# Antibody Fv variants against flagellar protein FlbD

The target was flagellar protein FlbD from Micrococcales.

Target sequence: MIVVTRLDGRHFAVNPDLIERIFESPDTTLVMADGARFIVTEAMVEVIEKIAHFRARVISIAYNDDDEGATTRTSPRLSIIHPTGPAGGATTGGH

Starting Fv, numbered sequentially along each chain: VH: QITLKESGPTLVKPTQTLTLTCTVSGFSLSYSSVHWIRQPPGKALEWLGVISLRGKPHYNAAFMSRLTITKDNSKNQVVLTMNNMDPVDTATYYCARLDNQLLAFDYWGQGTLVTVSS VL: DIQMTQSPSSLSASVGDRVTITCKASQDDIYFLAWYQQKPGKAPKLLIYDASKRYTGVPDRFSGSGYGTDFTFTISSLQPEDIATYFCQQSQETPFTFGQGTKLEIK

Here is the predicted structure of the unmutated complex.
């Protein structure tokens, strides 16, 4: 979820996976997968940055949770796809 | 009832500054933007610019060096100022509302013909 | 900038004819595409938005279609009151741009 601002100044959370398109005409319009449209006060680049930070945070949490299950971590790599099976789920991540 | 009306001078001499006021009624400038658009006689419409809902100006690059758009939400007014007028700037000037759901110009002023001649 | 190229520039047709006007965008993925009617000495009137949706109060004989770069405006059965200039317009990104127009005349 990312937080964006309505024209009246109220904040709301939107699922960035459901944003189909973003337009600046010149105000920023979010077009959702179901066809709903929202004008937000953020610039398009600010919305894109919020999406990027959200996804980076999700990856960071998943990497740390994976690391809790094992005491042997030698790789500093980050895994975006994270198998839930015995080998993938237990062995990724490291501190 | 939604209305827009352009007001200002209809005759301007070359090099003078044009100021046009769009007075709106029946909607809030906080929720719908008003754009300036002109039409030279017998020619296509040309988009000039807008002040966005957030108060930022956006101008057509062809005019931006001599164009200023301001608004006063409490007075329901959007003001176009265009410096250094030339005979090629002779056109009908419109203000038009961009509906924020349609993203199309659903209401237009009647337009005002501005003639630039010496 | 997105350029809108419209054809034909003029068209003459009889009452009851099907009339078709096309508009081509210089960029793909145009979503906010509108069609307007303008009668002499009058401001434009919105007919179609989102390429295909009729504006409130617009008769069923007016329709739009298309995607990507190629858009079509159709009058299914021309009426005498449809004498006007018709043009497309994109509101996807600034500067907003208009087609040069199609002047429609009745034979």
């Amino acid at each position: 979820m990312i937080v964006v601002t309505r024209l009246d100044g109220r904040h709301f959370a939107v699922n960035p996976d459901l944003i189909e398109r973003i337009f600046e005409s010149p105000d920023t319009t979010l077009v959702m997968a179901d066809g709903a449209r929202f004008i937000v006060t953020e610039a398009m680049v600010e919305v894109i940055e919020k999406i990027a930070h959200f996804r980076a945070r999700v990856i960071s949490i998943a990497y740390n949770d994976d690391d809790e299950g094992a005491t042997t971590r030698t790789s500093p790599r980050l895994s975006i796809i994270h198998p839930t099976g015995p080998a993938g789920g237990a062995t990724t991540g490291g501190h | 009832q939604i209305t827009l009306k352009e007001s200002g001078p209809t005759l301007v001499k070359p090099t003078q500054t044009l100021t046009l006021t769009c007075t709106v009624s029946g909607f809030s400038l906080s929720y719908s933007s008003v754009h300036w658009i002109r039409q030279p006689p017998g020619k296509a419409l040309e988009w000039l610019g807008v002040i966005s809902l957030r108060g930022k100006p956006h101008y057509n690059a062809a005019f931006m060096s001599r164009l200023t758009i301001t608004k006063d939400n409490s007075k329901n007014q959007v003001v176009l100022t265009m410096n250094n007028m030339d005979p090629v700037d002779t056109a009908t000037y419109y203000c038009a509302r961009l509906d924020n759901q349609l993203l199309a110009f659903d209401y237009w002023g009647q337009g005002t013909l501005v003639t630039v001649s010496s | 900038d997105i350029q809108m190229t419209q054809s034909p520039s003029s068209l003459s047709a009889s009452v009851g004819d099907r009339v078709t006007i096309t508009c081509k965008a210089s960029q793909d993925d145009i979503y906010f595409l509108a069609w307007y009617q303008q009668k002499p000495g009058k401001a434009p009137k919105l007919l179609i938005y989102d390429a295909s949706k009729r504006y409130t109060g617009v008769p069923d004989r007016f329709s739009g279609s298309g995607y990507g770069t190629d858009f079509t405006f159709t009058i299914s059965s021309l009426q005498p009151e449809d004498i006007a200039t018709y043009f497309c317009q994109q509101s996807q990104e600034t500067p907003f741009t208009f087609g040069q127009g199609t002047k429609l005349e009745i034979k």

None of these binders was made or tested, so every structure and binding effect here is a prediction.

## Leucine in place of VL Ser91

With leucine in place of VL Ser91, in CDR-L3, predicted affinity fell. The serine's backbone had formed a hydrogen bond to target Ser25, whereas the variant could not be placed reliably on FlbD. Perhaps the larger side chain disturbed the loop. The starting Fv remained the parent sequence.

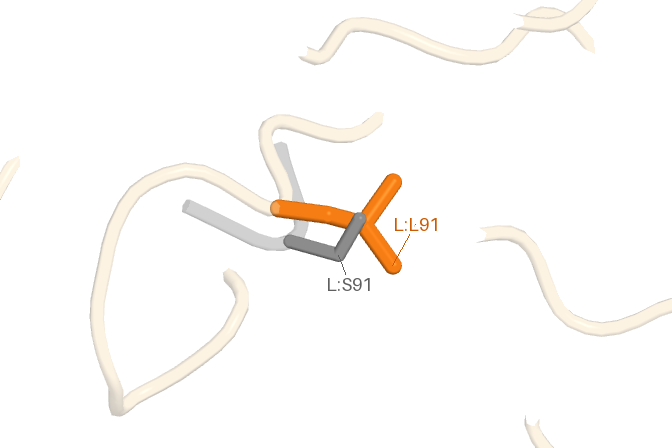
Leucine in place of VL Ser91, overlaid on the earlier pose, with the old side chain gray, the new one orange and no target residue (blue in other close-ups) near enough to draw. In every panel, a dashed line is a polar contact in that particular model; a bond that most other predictions lack is treated as absent in the text.

## Tryptophan in place of VH His35

Tryptophan in place of VH His35, in CDR-H1, was predicted to weaken binding greatly. The histidine had no consistent target contact, yet the variant had no dependable binding orientation. A residue can matter without touching the target, and the bulky indole may have crowded neighbouring loops.

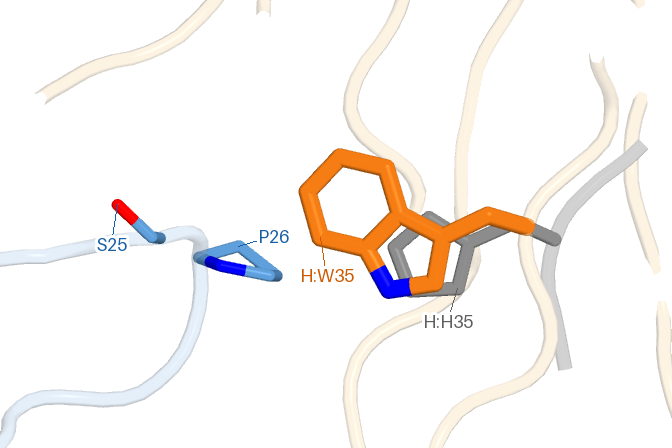
Tryptophan in place of VH His35, with target Ser25 and Pro26.

## Aspartate in place of VL Gln92

Back in CDR-L3, aspartate in place of VL Gln92 came out ahead in the prediction. Like glutamine, it lay against target Phe23 and bonded through its backbone to target Ser25.

So what changed? The gains were next door in CDR-L1, where the backbone of VL Asp29 formed a hydrogen bond to target Arg21, and VL Tyr31 reached target Val31. The shorter, acidic side chain may have let that loop settle closer. This variant became the parent sequence.

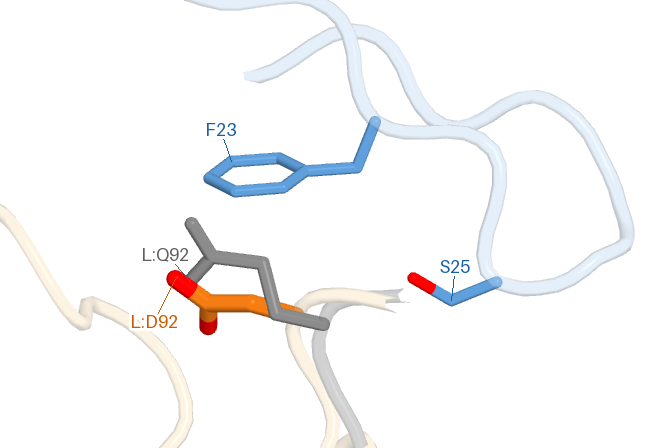
Aspartate in place of VL Gln92, with target Phe23 and Ser25.

## Serine in place of VL Asp92

Predicted affinity decreased with serine in place of VL Asp92. Serine still touched target Phe23, but the backbone hydrogen bond to target Ser25 disappeared. Meanwhile, VL Asp29 traded its backbone bond to target Arg21 for a salt bridge, and VH Leu53 lost a contact with target Ile39. A short side chain alone was apparently not enough, and aspartate stayed.

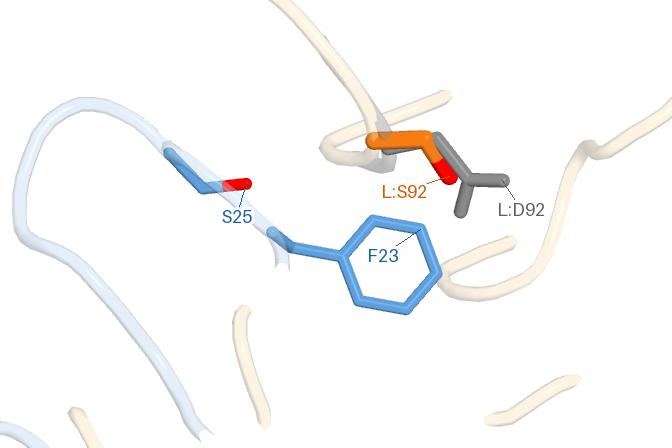
Serine in place of VL Asp92, beside target Phe23 and Ser25.

## Glutamine in place of VH Leu102

In CDR-H3, glutamine in place of VH Leu102 left predicted affinity about the same. Both residues only grazed target Arg37, which may explain why exchanging a hydrophobic side chain for a polar one mattered so little. VH Leu53 again lost target Ile39, here at no evident cost. The mutation was not kept.

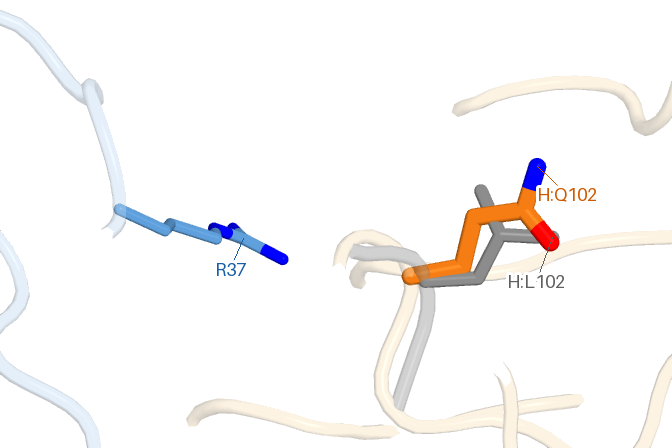
Glutamine in place of VH Leu102, with target Arg37.

## Aspartate in place of VL Tyr31

The variant with aspartate in place of VL Tyr31, in CDR-L1, was predicted to bind far worse. Consider what the tyrosine had covered: Arg21, Phe23 and Val31, on the target's strands. An aromatic ring suits such a broad, largely nonpolar patch, and a small carboxylate probably could not substitute, even with an arginine nearby. The variant's modelled position was too uncertain to assign new contacts.

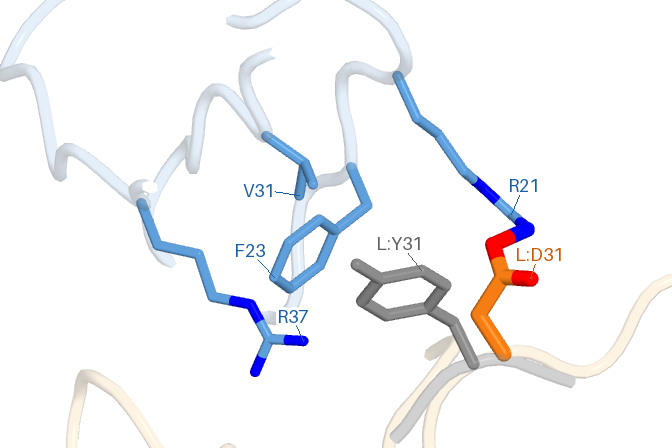
Aspartate in place of VL Tyr31, with target Arg21, Phe23, Val31 and Arg37.

## Glycine in place of VL Phe96

Glycine in place of VL Phe96, in CDR-L3, came out roughly level in the prediction. The ring had rested against target Ser25, while glycine made no lasting contact. VL Asp92 also lost its bond to target Ser25, and VH Leu53 its contact with target Ile39. The contacts did not explain why these losses were tolerated. Phenylalanine was retained.

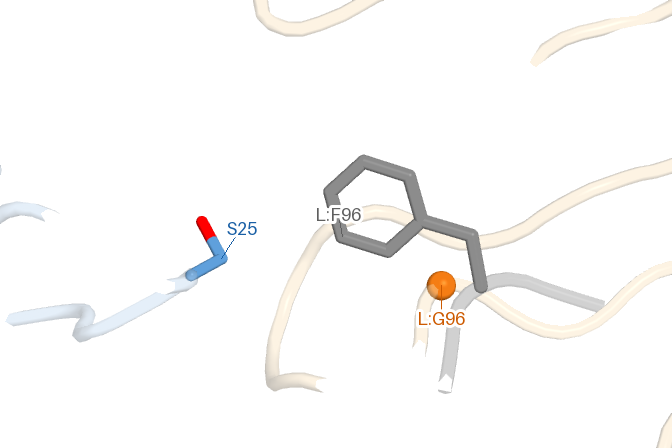
Glycine in place of VL Phe96, with target Ser25.

## Histidine in place of VH Ser52

Turning to CDR-H2, histidine in place of VH Ser52 came out behind in the prediction. Serine had only brushed Pro26 and Asp27 in a target loop, whereas histidine packed against that proline. Closer contact brought no benefit, possibly because the ring fitted awkwardly between the two loops.

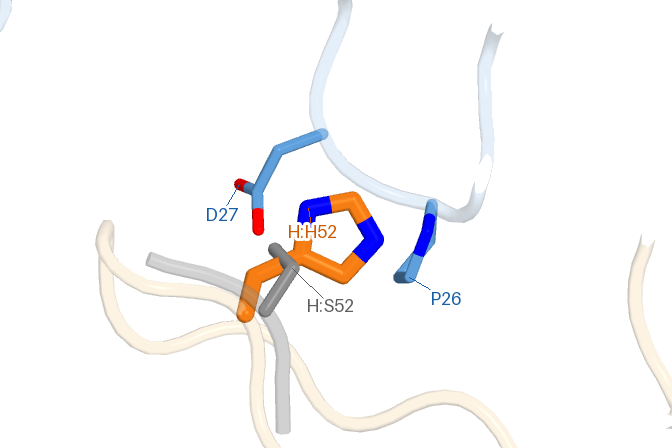
Histidine in place of VH Ser52, with target Pro26 and Asp27.

## Isoleucine in place of VH Asn100

Predicted affinity fell with isoleucine in place of VH Asn100, in CDR-H3. Both residues lay against target Ile39, although VH Leu53 lost its contact there. You might expect two isoleucines to pair well, and the contacts offered no clear reason otherwise. Perhaps the loop accommodated asparagine more easily than a beta-branched residue.

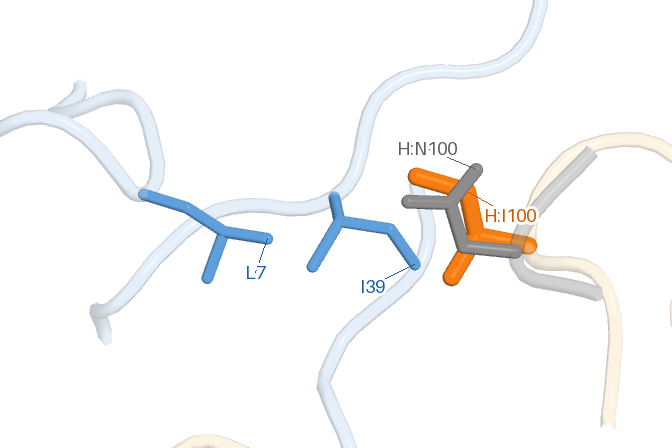
Isoleucine in place of VH Asn100, with target Leu7 and Ile39.

## Lysine in place of VH Ser52

Lysine in place of VH Ser52 was predicted to weaken binding. Like histidine, it leaned on target Pro26, which serine had merely skimmed. Despite its positive charge, it formed no salt bridge with target Asp27, so it may have added bulk and charge without a compensating partner.

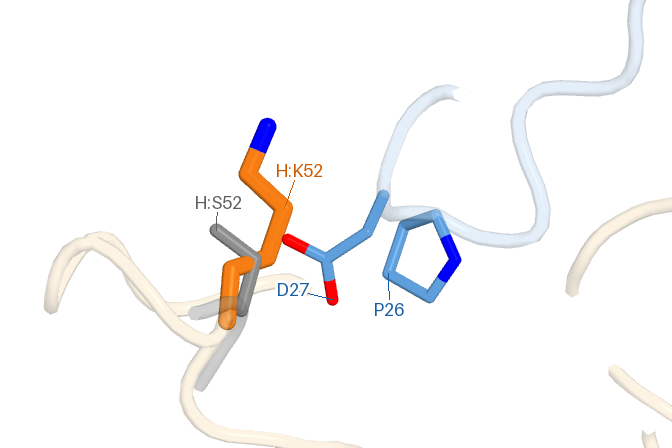
Lysine in place of VH Ser52, beside target Pro26 and Asp27.

## Glycine in place of VH Ser52

With glycine in place of VH Ser52, predicted affinity decreased. Glycine touched target Pro26 and Asp27 only lightly, as serine had, so crowding could not be the whole story at this position. One reading of all three mutations is that serine was small enough to fit while steadying the loop better than flexible glycine. Serine stayed.

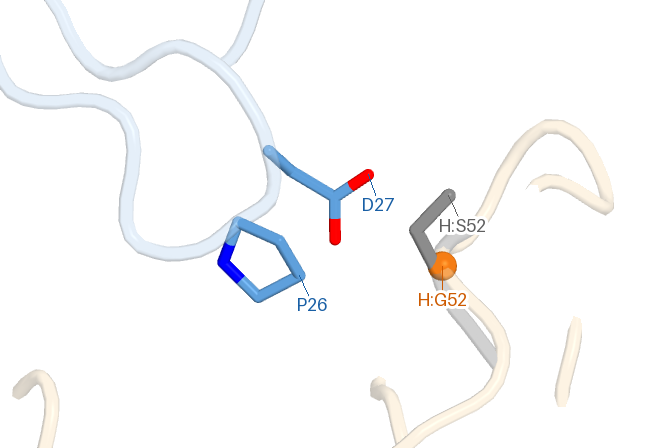
Glycine in place of VH Ser52, with target Pro26 and Asp27.

## Phenylalanine in place of VH Arg54

Further along CDR-H2, phenylalanine in place of VH Arg54 made little difference to predicted affinity. In the parent sequence, arginine contacted target Thr41. The ring kept that contact and spread onto target Leu7, Asp27 and Val40, but the wider footprint gave no clear advantage, and the mutation was set aside.

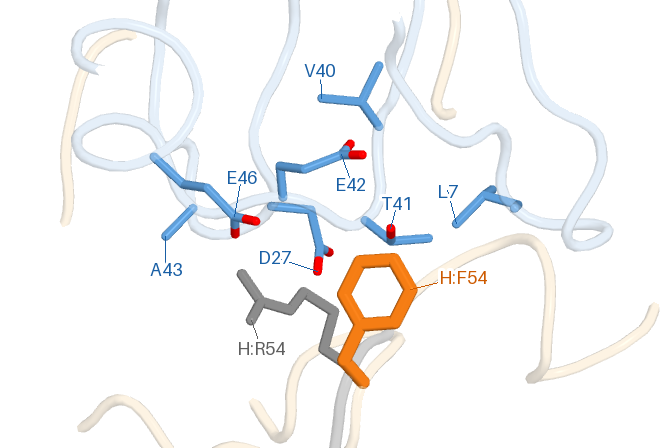
Phenylalanine in place of VH Arg54, with target residues including Leu7, Asp27, Val40 and Thr41.

## Valine in place of VH Arg54

Predicted affinity rose with valine in place of VH Arg54. Valine sat against target Thr41 just as arginine had, and VH Leu53 lost target Ile39, so the contacts did not account for the gain. A compact side chain may have suited this loop better than either arginine or phenylalanine. VH Val54 joined VL Asp92 in the parent sequence.

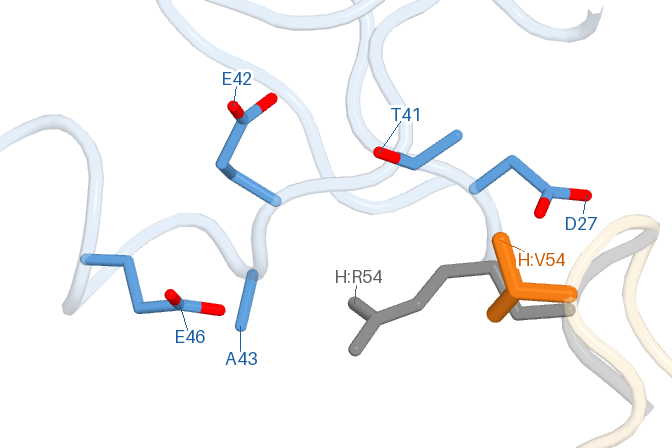
Valine in place of VH Arg54, with target residues including Asp27 and Thr41.

## Lysine in place of VH Leu103

The variant with lysine in place of VH Leu103, in CDR-H3, was predicted to bind better. Leucine had scarcely reached target Ser25 and Thr29. Lysine formed hydrogen bonds to both side chains and to the backbone of that serine, and also packed against the threonine. Its long chain and terminal amino group probably suited these oxygen atoms, to which leucine's side chain could not bond.

The surroundings shifted too. VH His35 and Ser52 closed onto target Pro26, and the backbone of VH Val54 bonded to target Asp27, while VL Ser91 and Asp92 gave up their backbone bonds to target Ser25. The lysine was carried forward.

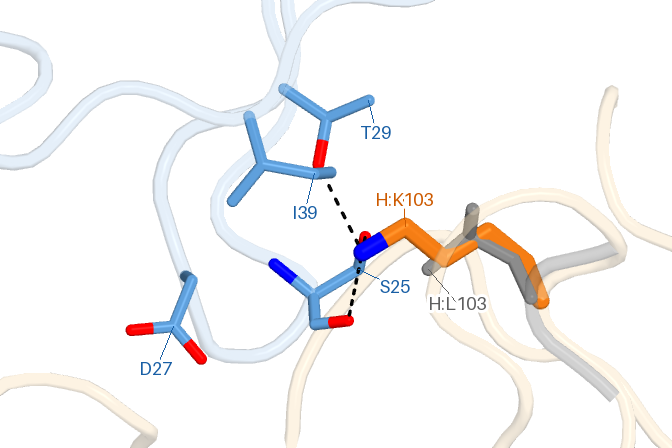
Lysine in place of VH Leu103, with target Ser25, Asp27, Thr29 and Ile39.

## Proline in place of VH Val54

Proline in place of VH Val54 came out behind in the prediction. Valine's contact with target Thr41 and backbone hydrogen bond to target Asp27 both vanished, leaving a faint touch on that aspartate. Proline has no backbone amide hydrogen to donate, which plausibly explains the lost bond. Valine was retained.

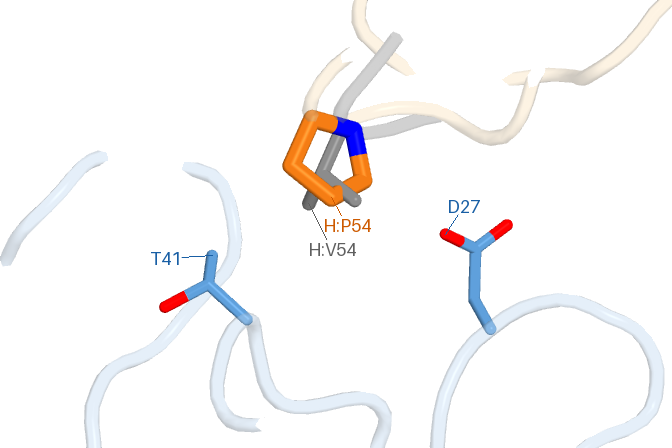
Proline in place of VH Val54, with target Asp27 and Thr41.

## VL Asp92, VH Val54 and VH Lys103 together

The best design overall carried aspartate in place of VL Gln92, valine in place of VH Arg54 and lysine in place of VH Leu103. It was predicted to bind far better than the starting Fv, with a confidently modelled interface.

Its sequence: VH: QITLKESGPTLVKPTQTLTLTCTVSGFSLSYSSVHWIRQPPGKALEWLGVISLVGKPHYNAAFMSRLTITKDNSKNQVVLTMNNMDPVDTATYYCARLDNQLKAFDYWGQGTLVTVSS VL: DIQMTQSPSSLSASVGDRVTITCKASQDDIYFLAWYQQKPGKAPKLLIYDASKRYTGVPDRFSGSGYGTDFTFTISSLQPEDIATYFCQQSDETPFTFGQGTKLEIK

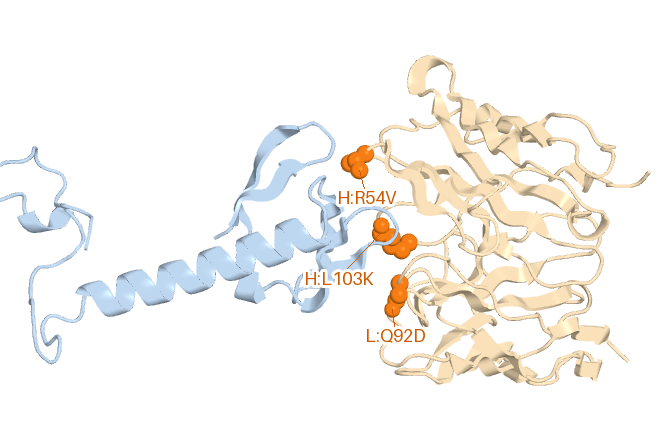
The whole final complex, with FlbD pale blue, the Fv pale orange and the mutated side chains as orange spheres.

So what did FlbD want from a binder? Along its strands, the predictions favored an aromatic ring at VL position 31, covering target Arg21, Phe23 and Val31, with aspartate at VL position 92 and asparagine at VH position 100. VL Phe32 lay against target Phe23 and Arg37, and VL Asp50 formed a salt bridge with that arginine, although neither was varied.

Around the target loop from Ser25 to Asp27, the predictions favored a long hydrogen bond donor at VH position 103, serine at VH position 52, and a compact residue with a free backbone amide at VH position 54. VH Leu53, also unvaried, covered target Leu7 and Asp27.

They disfavored extra bulk at VH positions 35 and 52 and VL position 91, glycine at VH position 52, proline at VH position 54, and a small acidic residue in place of VL Tyr31.